# Reshaping a minibinder for a DUF192 protein

Let's begin with a tryptophan. It sits in a loop of our target, a DUF192 domain-containing protein from Comamonadaceae, and offers both a broad ring to lean on and a backbone to pair with. Our binder has 77 residues, folded into three helices and a tail.

Here is the target: MNLPRLILTLAESRIEALVARSEEDREQGLMECRSLGPDEGMLFVQDEAKEACFWMKDTPLDLSVAFIDEQGRILNVEDMEADSLESKCAAGPARYVLEMRLGWFGEHGIRAGDTIEGLPPLEGVTPPASPAAAA

And here is the starting binder: EKRDKLVQTFENELKFLEEDMEDNPDDEEKRDELQERYDELEKLAEYIRDNPDLSDAEMDRMAEEYFKKYPPHFQRH

Predicted complex (target, then binder):
């Protein structure tokens, strides 16, 4: 495993996510992970905010996927079945995509509109100031 | 339902194909290729909607055949 790891906080839940920024890292990282632990995930950092669509072709894991905007707000959460040809799309411009084991978000009471803390900064763009950063 | 999910997937790809045609206004050969992909996928979606007796396996085979011929814009994870 070569991908960096980050701790993300969603409401009062804490997870550890592998971080994939480049197209190569996104493709390689998941293929080397044969399973996700109960509070482990993968965070995709997209090159730009887009209404991207994802599908599960040749992916042998059931996943729940959160599409996240540049401010760290969850746009929508989708459940995706292993190997399905079904695609699911972000409900708006998503800059991050967080994948967890199927059902994780619902089990922890996390839904669209909730905010994720600990997200990595965006390349070439200064994130909006946070209260902690302003102090 | 599988049928609704596949039709939605086809509609997602049709939107990307429209965007590609809009992005290539002066490339007639590219636009003709995109129009062919679009028309074939639209007909497949109509066929699946109009034939309620298709099994899940039959619908999957049709979708796989199309996407093998024309890889979609979807990201994998």
């Amino acid at each position: 495993m070569n991908l960096p790891r980050l701790i993300l906080t969603l409401a009062e839940s804490r997870i550890e996510a592998l971080v994939a920024r480049s197209e190569e890292d996104r493709e390689q990282g998941l293929m080397e992970c044969r399973s996700l632990g109960p509070d482990e995930g993968m965070l995709f950092v997209q090159d730009e905010a887009k209404e991207a669509c994802f599908w599960m072709k040749d992916t042998p894991l059931d996943l729940s996927v959160a599409f996240i905007d540049e401010q760290g707000r969850i746009l929508n959460v989708e459940d995706m079945e292993a190997d399905s040809l079904e695609s699911k799309c972000a409900a708006g411009p998503a800059r991050y995509v967080l994948e967890m084991r199927l059902g994780w978000f619902g089990e922890h009471g996390i839904r669209a509109g909730d905010t994720i803390e600990g997200l990595p900064p965006l390349e070439g763009v200064t994130p909006p100031a946070s209260p902690a950063a302003a102090a | 339902e599988k049928r609704d999910k596949l039709v939605q997937t086809f509609e997602n790809e049709l939107k990307f194909l429209e965007e590609d045609m809009e992005d290539n206004p002066d490339d007639e050969e590219k636009r003709d290729e995109l129009q062919e992909r679009y028309d074939e996928l639209e007909k497949l979606a109509e066929y699946i909607r109009d034939n309620p007796d298709l099994s899940d396996a039959e619908m999957d085979r049709m979708a796989e055949e199309y996407f093998k011929k024309y890889p979609p814009h979807f990201q994998r994870h």

Every structure and binding effect here is inferred by computation, not observed. That tryptophan is the target's W55. All swaps are in the binder, and each mutant is compared with the parent sequence, the best design so far.

## E to S at position 1, K to P at position 5, N to H at position 12

The binder's E1 makes no lasting contact. In the first helix, K5 forms a salt bridge with the target's E86, while N12 touches its C53 and C89 and hydrogen-bonds to S87.

It seems from the prediction that this mutant binds more strongly, so it becomes the parent sequence. S1 stays free, P5 meets E86 without the salt bridge, and H12 keeps the old partners. Histidine may cover the cysteines better, but no swap is tested alone.

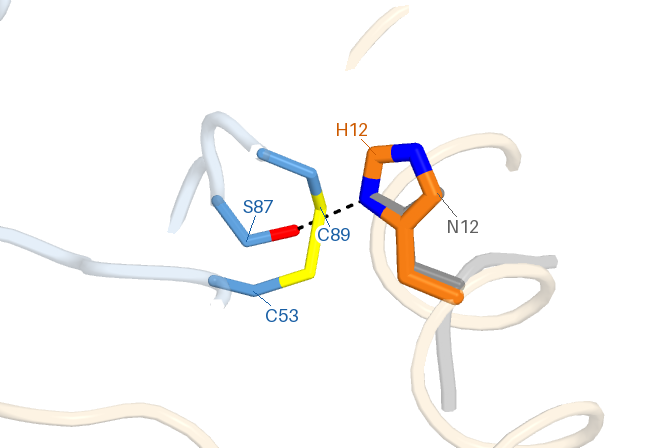
N to H at position 12 beside the target's C53, S87 and C89, with the old side chain gray, the new one orange and target residues blue. Dashes in these pictures mark polar contacts in a single prediction; the text counts only contacts that most of the models share.

## P to A at position 5, F to M at position 16, R to K at position 76

P5 rests on the target's E86, and F16, further along the helix, on C53. In the tail, R76 touches the target's M31 and forms a salt bridge with D58.

Predicted binding trails that of the parent sequence, which we keep. All those contacts survive, so they don't explain the loss.

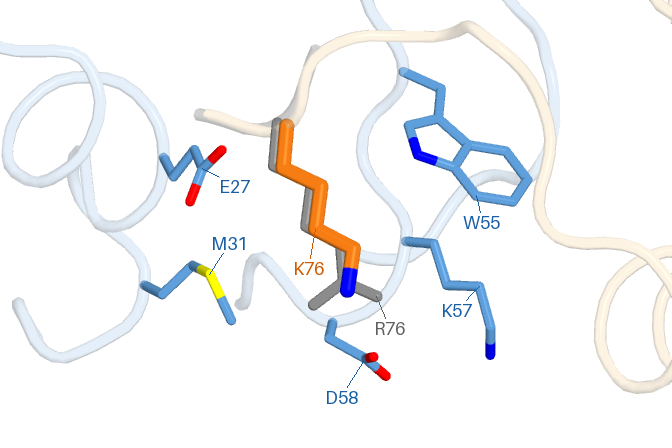
R to K at position 76 near the target's M31, K57 and D58.

## F to W at position 67, F to L at position 74, R to K at position 76

F67, in the third helix, leans on the target's W55. The tail's F74 lies against the target's C53, W55 and S87, and R76 pairs with D58.

If we apply these swaps, predicted binding drops sharply, and no reliable arrangement emerges. The previous mutant tolerated K76 well enough to dock, so I suspect the changes around W55.

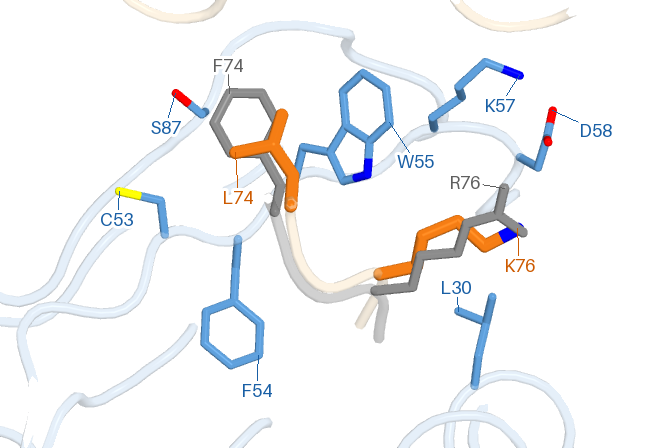
R to K at position 76 and F to L at position 74 near the target's C53, W55 and D58.

## Y to N at position 70

The binder's Y70 lies in the loop after the third helix, with no steady hold on the target.

Should we adopt asparagine, the target is expected to be held more weakly. N70 makes no contact either, but the first helix gains contacts with the target's L85 and W55, while P72 leaves W55. Perhaps tyrosine supports the tail indirectly.

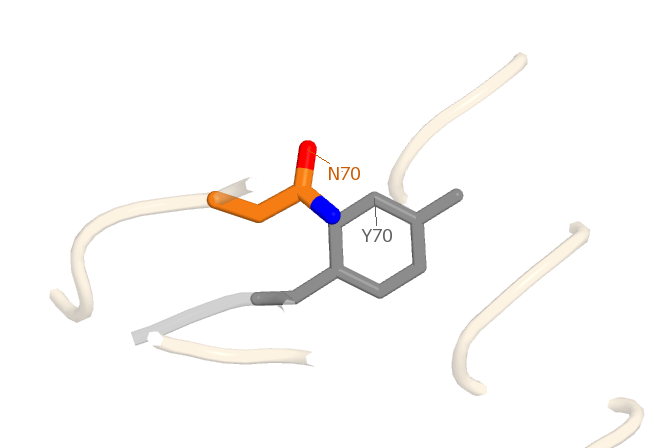
Y to N at position 70, with no target residue near enough to draw.

## H to F at position 12, F to L at position 16, A to S at position 63

H12 and F16 share the target's C53, and H12 also touches C89 and hydrogen-bonds to S87. A63, in the third helix, grazes the target's L85.

By the calculations, these swaps appear to compromise binding severely, leaving the placement uncertain. Phenylalanine cannot make histidine's side-chain hydrogen bond, which is one possible cause.

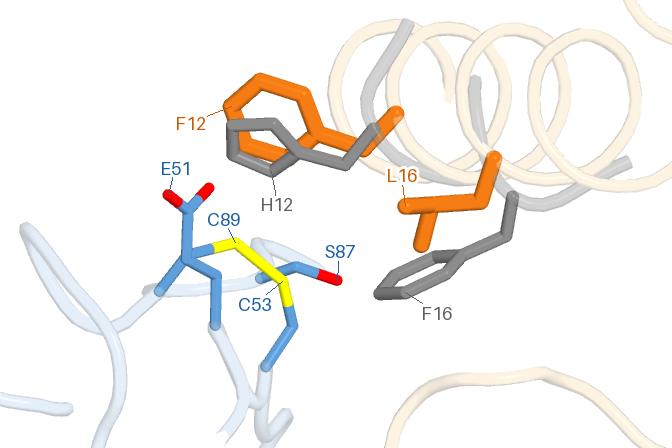
H to F at position 12 and F to L at position 16 near the target's C53, S87 and C89.

## F to W at position 16, D to P at position 60, A to L at position 63

F16 sits on the target's C53, while D60 and A63 only brush its L85.

This mutant seems, in the model, to bind less strongly than the parent sequence. W16 merely skims the target from K50 to C53, and P60 and L63 get no better grip on L85. The larger ring may fit poorly, or proline may strain the helix.

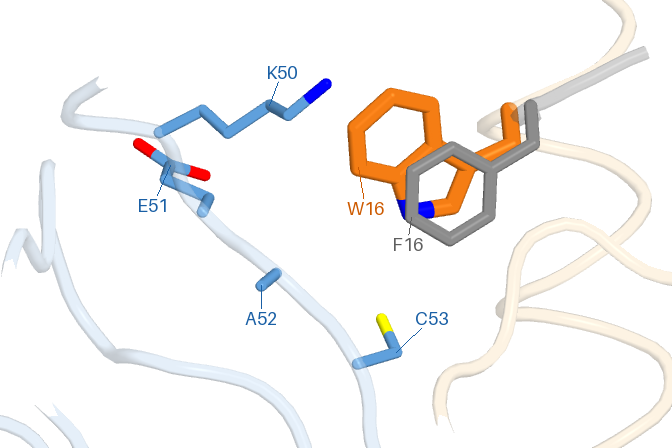
F to W at position 16 beside the target's K50, E51, A52 and C53.

## T to R at position 9, Q to W at position 75, R to A at position 76

T9 hydrogen-bonds to the target's S87. Q75 hydrogen-bonds to the target's Q46, rests on F54 and pairs backbones with C53 and W55. R76 supplies the salt bridge to D58.

Computed binding falls far behind that of the parent sequence, with no trustworthy complex. Disturbing polar anchors in both helix and tail is plausibly too much.

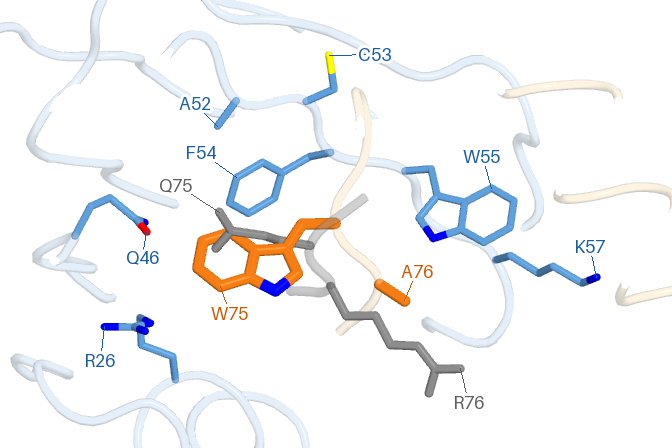
Q to W at position 75 and R to A at position 76 near the target's Q46, F54 and W55.

## E to A at position 64, F to M at position 67, F to H at position 74

The third helix's E64 touches the target's L85, and both phenylalanines meet its W55.

If these swaps go in, predicted binding goes far down, and the binder finds no dependable position. A flexible methionine and a polar histidine may make a poorer cover for the tryptophan.

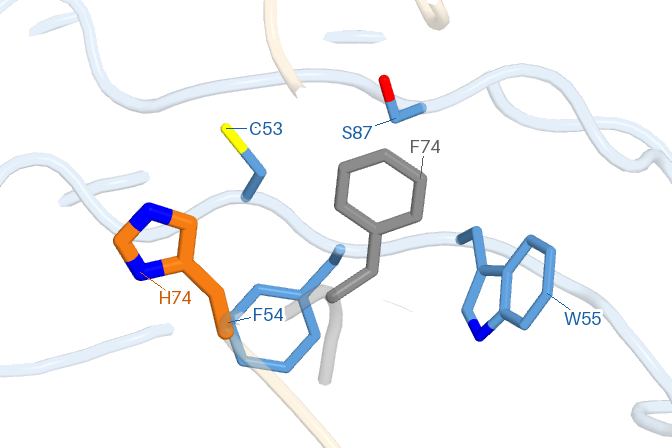
F to H at position 74, overlaid on the earlier pose, near the target's C53, W55 and S87.

## P to V at position 5, F to V at position 16, H to Y at position 77

P5 touches the target's E86, and F16 its C53. The terminal H77 tucks among the target's F54, M56, L63, V65 and M80, hydrogen-bonding to E99 and, through its backbone, to L30.

Should we take these swaps, the predicted hold is much weaker, and the docking is unresolved. Tyrosine may overfill that pocket, though either valine could contribute.

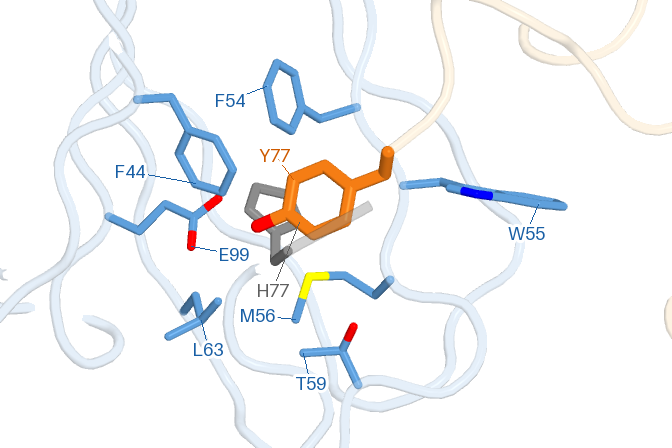
H to Y at position 77, overlaid on the earlier pose, near the target's F54, M56, L63 and E99.

## F to I at position 16, F to G at position 67, F to W at position 74

These binder phenylalanines cover the target's C53 and W55, with F74 touching both.

By the calculations, replacing them appears to damage binding badly, and no clear binding mode remains. Glycine removes a ring from beside W55 and tends to loosen helices, which could be part of it.

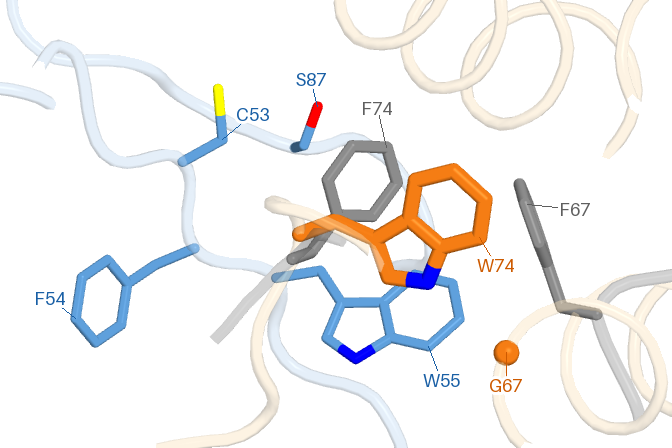
F to W at position 74 and F to G at position 67 near the target's C53, W55 and S87.

## T to E at position 9, F to Y at position 74, R to K at position 76

T9 and F74 both meet the target's S87, while R76 reaches its M31 and D58.

It seems this mutant binds far less strongly in the prediction, which cannot place it with confidence. A new charge and a new hydroxyl may both be awkward near S87.

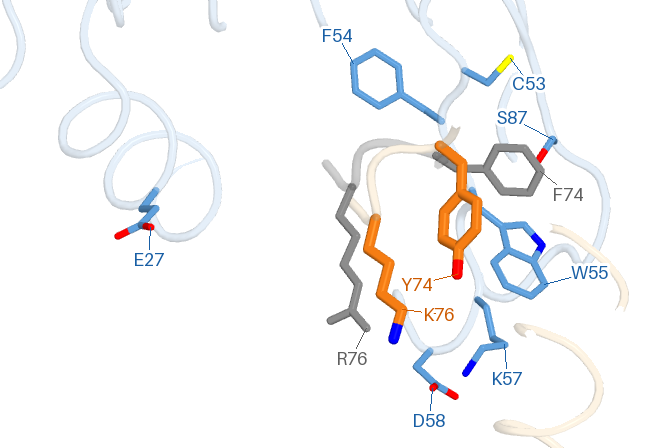
R to K at position 76 and F to Y at position 74 near the target's W55, D58 and S87.

## A to Y at position 63

Back in the third helix, little A63 scarcely reaches the target's L85.

Modelled binding with tyrosine trails that of the parent sequence. Y63 does reach the target's W55, K57 and L85, but the binder's E64, P72 and F74 each give up contact. The ring probably nudges the binder aside, so touching more need not help.

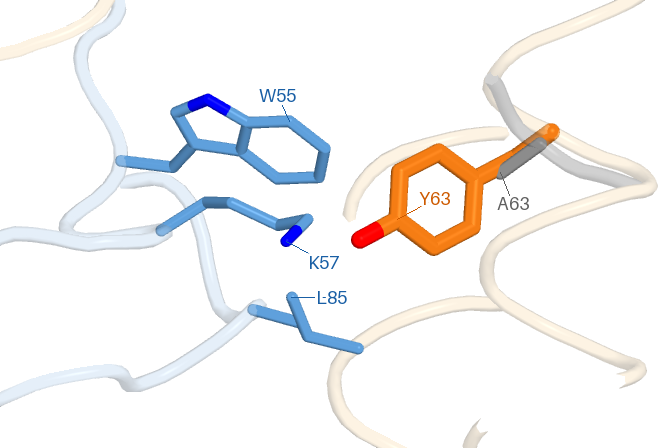
A to Y at position 63 near the target's W55, K57 and L85, with the old binder overlaid on the new pose.

## F to R at position 16

Now we change F16 alone, taking its ring off the target's C53.

If arginine goes here, predicted binding falls steeply. R16 hydrogen-bonds to the backbone of the target's E51 and no longer covers C53. That bond apparently cannot replace the nonpolar contact.

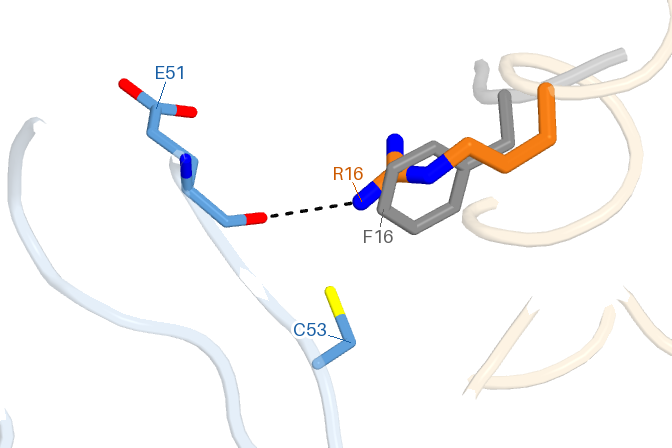
F to R at position 16 beside the target's E51 and C53.

## P to M at position 72

P72, in the binder's tail, rests against the target's W55.

Should methionine be adopted, the expected hold is weaker. M72 still touches W55, although H12 slips off the target's C53. Proline's stiffness may help shape the tail.

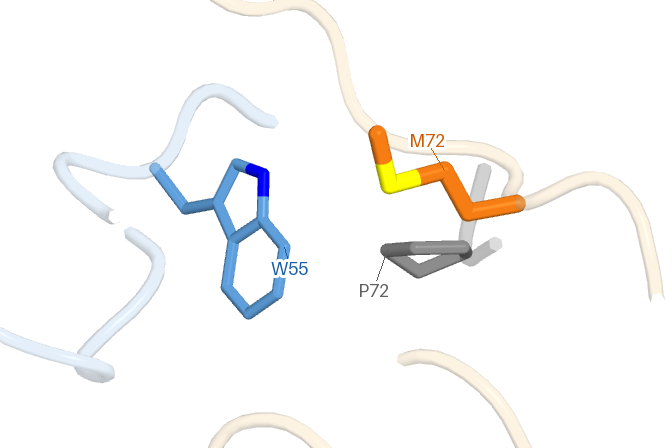
P to M at position 72 beside the target's W55.

## H to G at position 77

We return to H77, whose ring sits among the target's F54, M56 and L63 and hydrogen-bonds to E99.

By the calculations, glycine appears to boost binding greatly, and this mutant becomes the parent sequence. The side-chain contacts vanish, but G77 keeps its backbone hydrogen bond to the target's L30 and adds one to W55. Losing the ring probably lets the tail settle closer, which would also fit the poor showing of the mutant containing Y77.

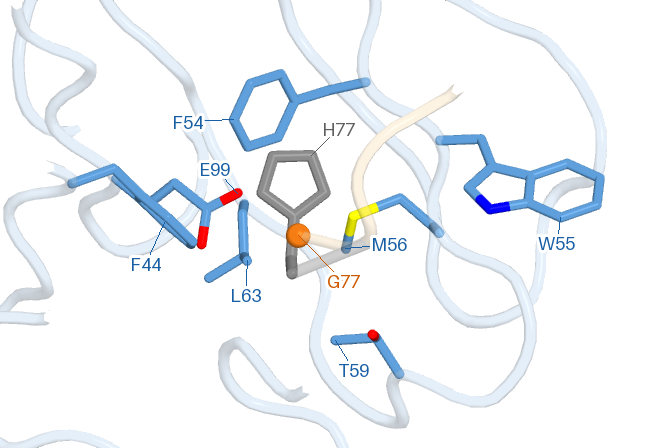
H to G at position 77 near the target's F54, W55, M56 and E99.

## K to A at position 43

K43, in the binder's second helix, has no regular partner on the target.

The alanine mutant seems, by prediction, to bind about as strongly, so the parent sequence stays. A43 makes no steady contact either, which likely explains the indifference.

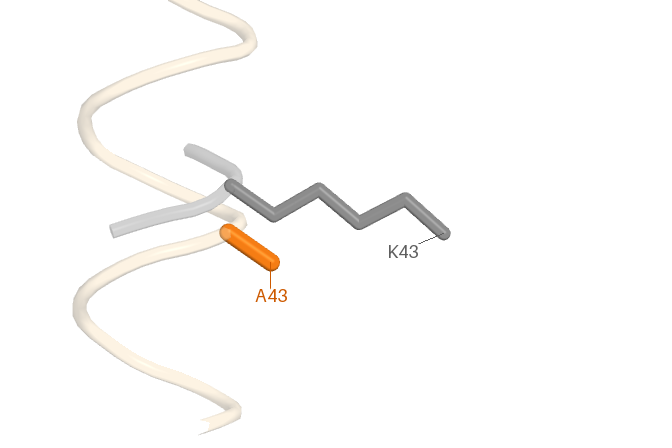
K to A at position 43, with no target residue within drawing range.

## P to W at position 5, H to Y at position 12, R to V at position 76

P5 meets the target's E86, and H12 its C53, S87 and C89. R76 touches the target's M31, pairs with D58 and now also hydrogen-bonds to the backbone of K57.

Predicted binding lags far behind that of the parent sequence. W5 adds contact with the target's L85, but Y12 retains only C89, and V76 only M31. The lost polar bonds are likely culprits.

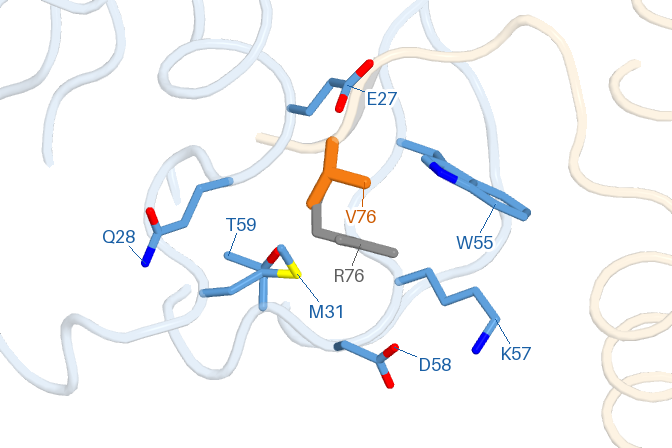
R to V at position 76 near the target's M31, K57 and D58.

## A to E at position 57, D to E at position 60, F to I at position 74

In the third helix, A57 has no steady contact and D60 grazes the target's L85. F74 lies on the target's C53, W55 and S87.

If we make these swaps, predicted binding goes up, and we carry them forward. E57 stays free, the longer E60 rests on L85, and I74 keeps C53 and W55. The binder's K2 and L6 also reach L85, though weaker mutants show that shift too. Isoleucine may suit the space beside W55, but we cannot divide the credit.

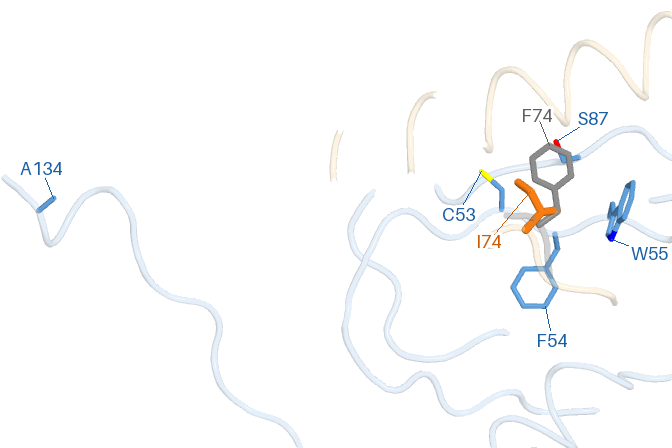
F to I at position 74 near the target's C53, W55 and S87.

## What this target asks of a binder

The best design overall, predicted to bind far more strongly than the start and with a confident interface, is this: SKRDPLVQTFEHELKFLEEDMEDNPDDEEKRDELQERYDELEKLAEYIRDNPDLSDEEMERMAEEYFKKYPPHIQRG

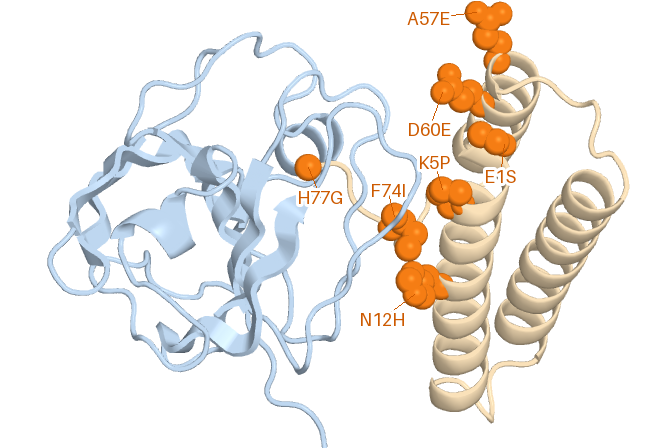
The final complex, with the target pale blue, the binder pale orange and side chains that differ from the start as orange spheres.

The predictions favor a tail that pairs backbones with the target. On the binder, that means Q75 along the target's C53 and W55 and reaching Q46, R76 pairing with D58, and a tiny residue at 77. Glycine there is the clearest single gain.

They also favor nonpolar cover for the target's C53 and W55, supplied by the binder's F16, F67 and I74. The binder's T9 and H12 offer hydrogen bonds to the target's S87, while K2, P5, L6 and E60 gather around its L85. Several of these preferences rest on combined swaps, so hold them loosely.

Finally, the predictions favor keeping the binder's Y70 and P72, and avoiding arginine at 16, a bulky ring at 63 and a large side chain at 77.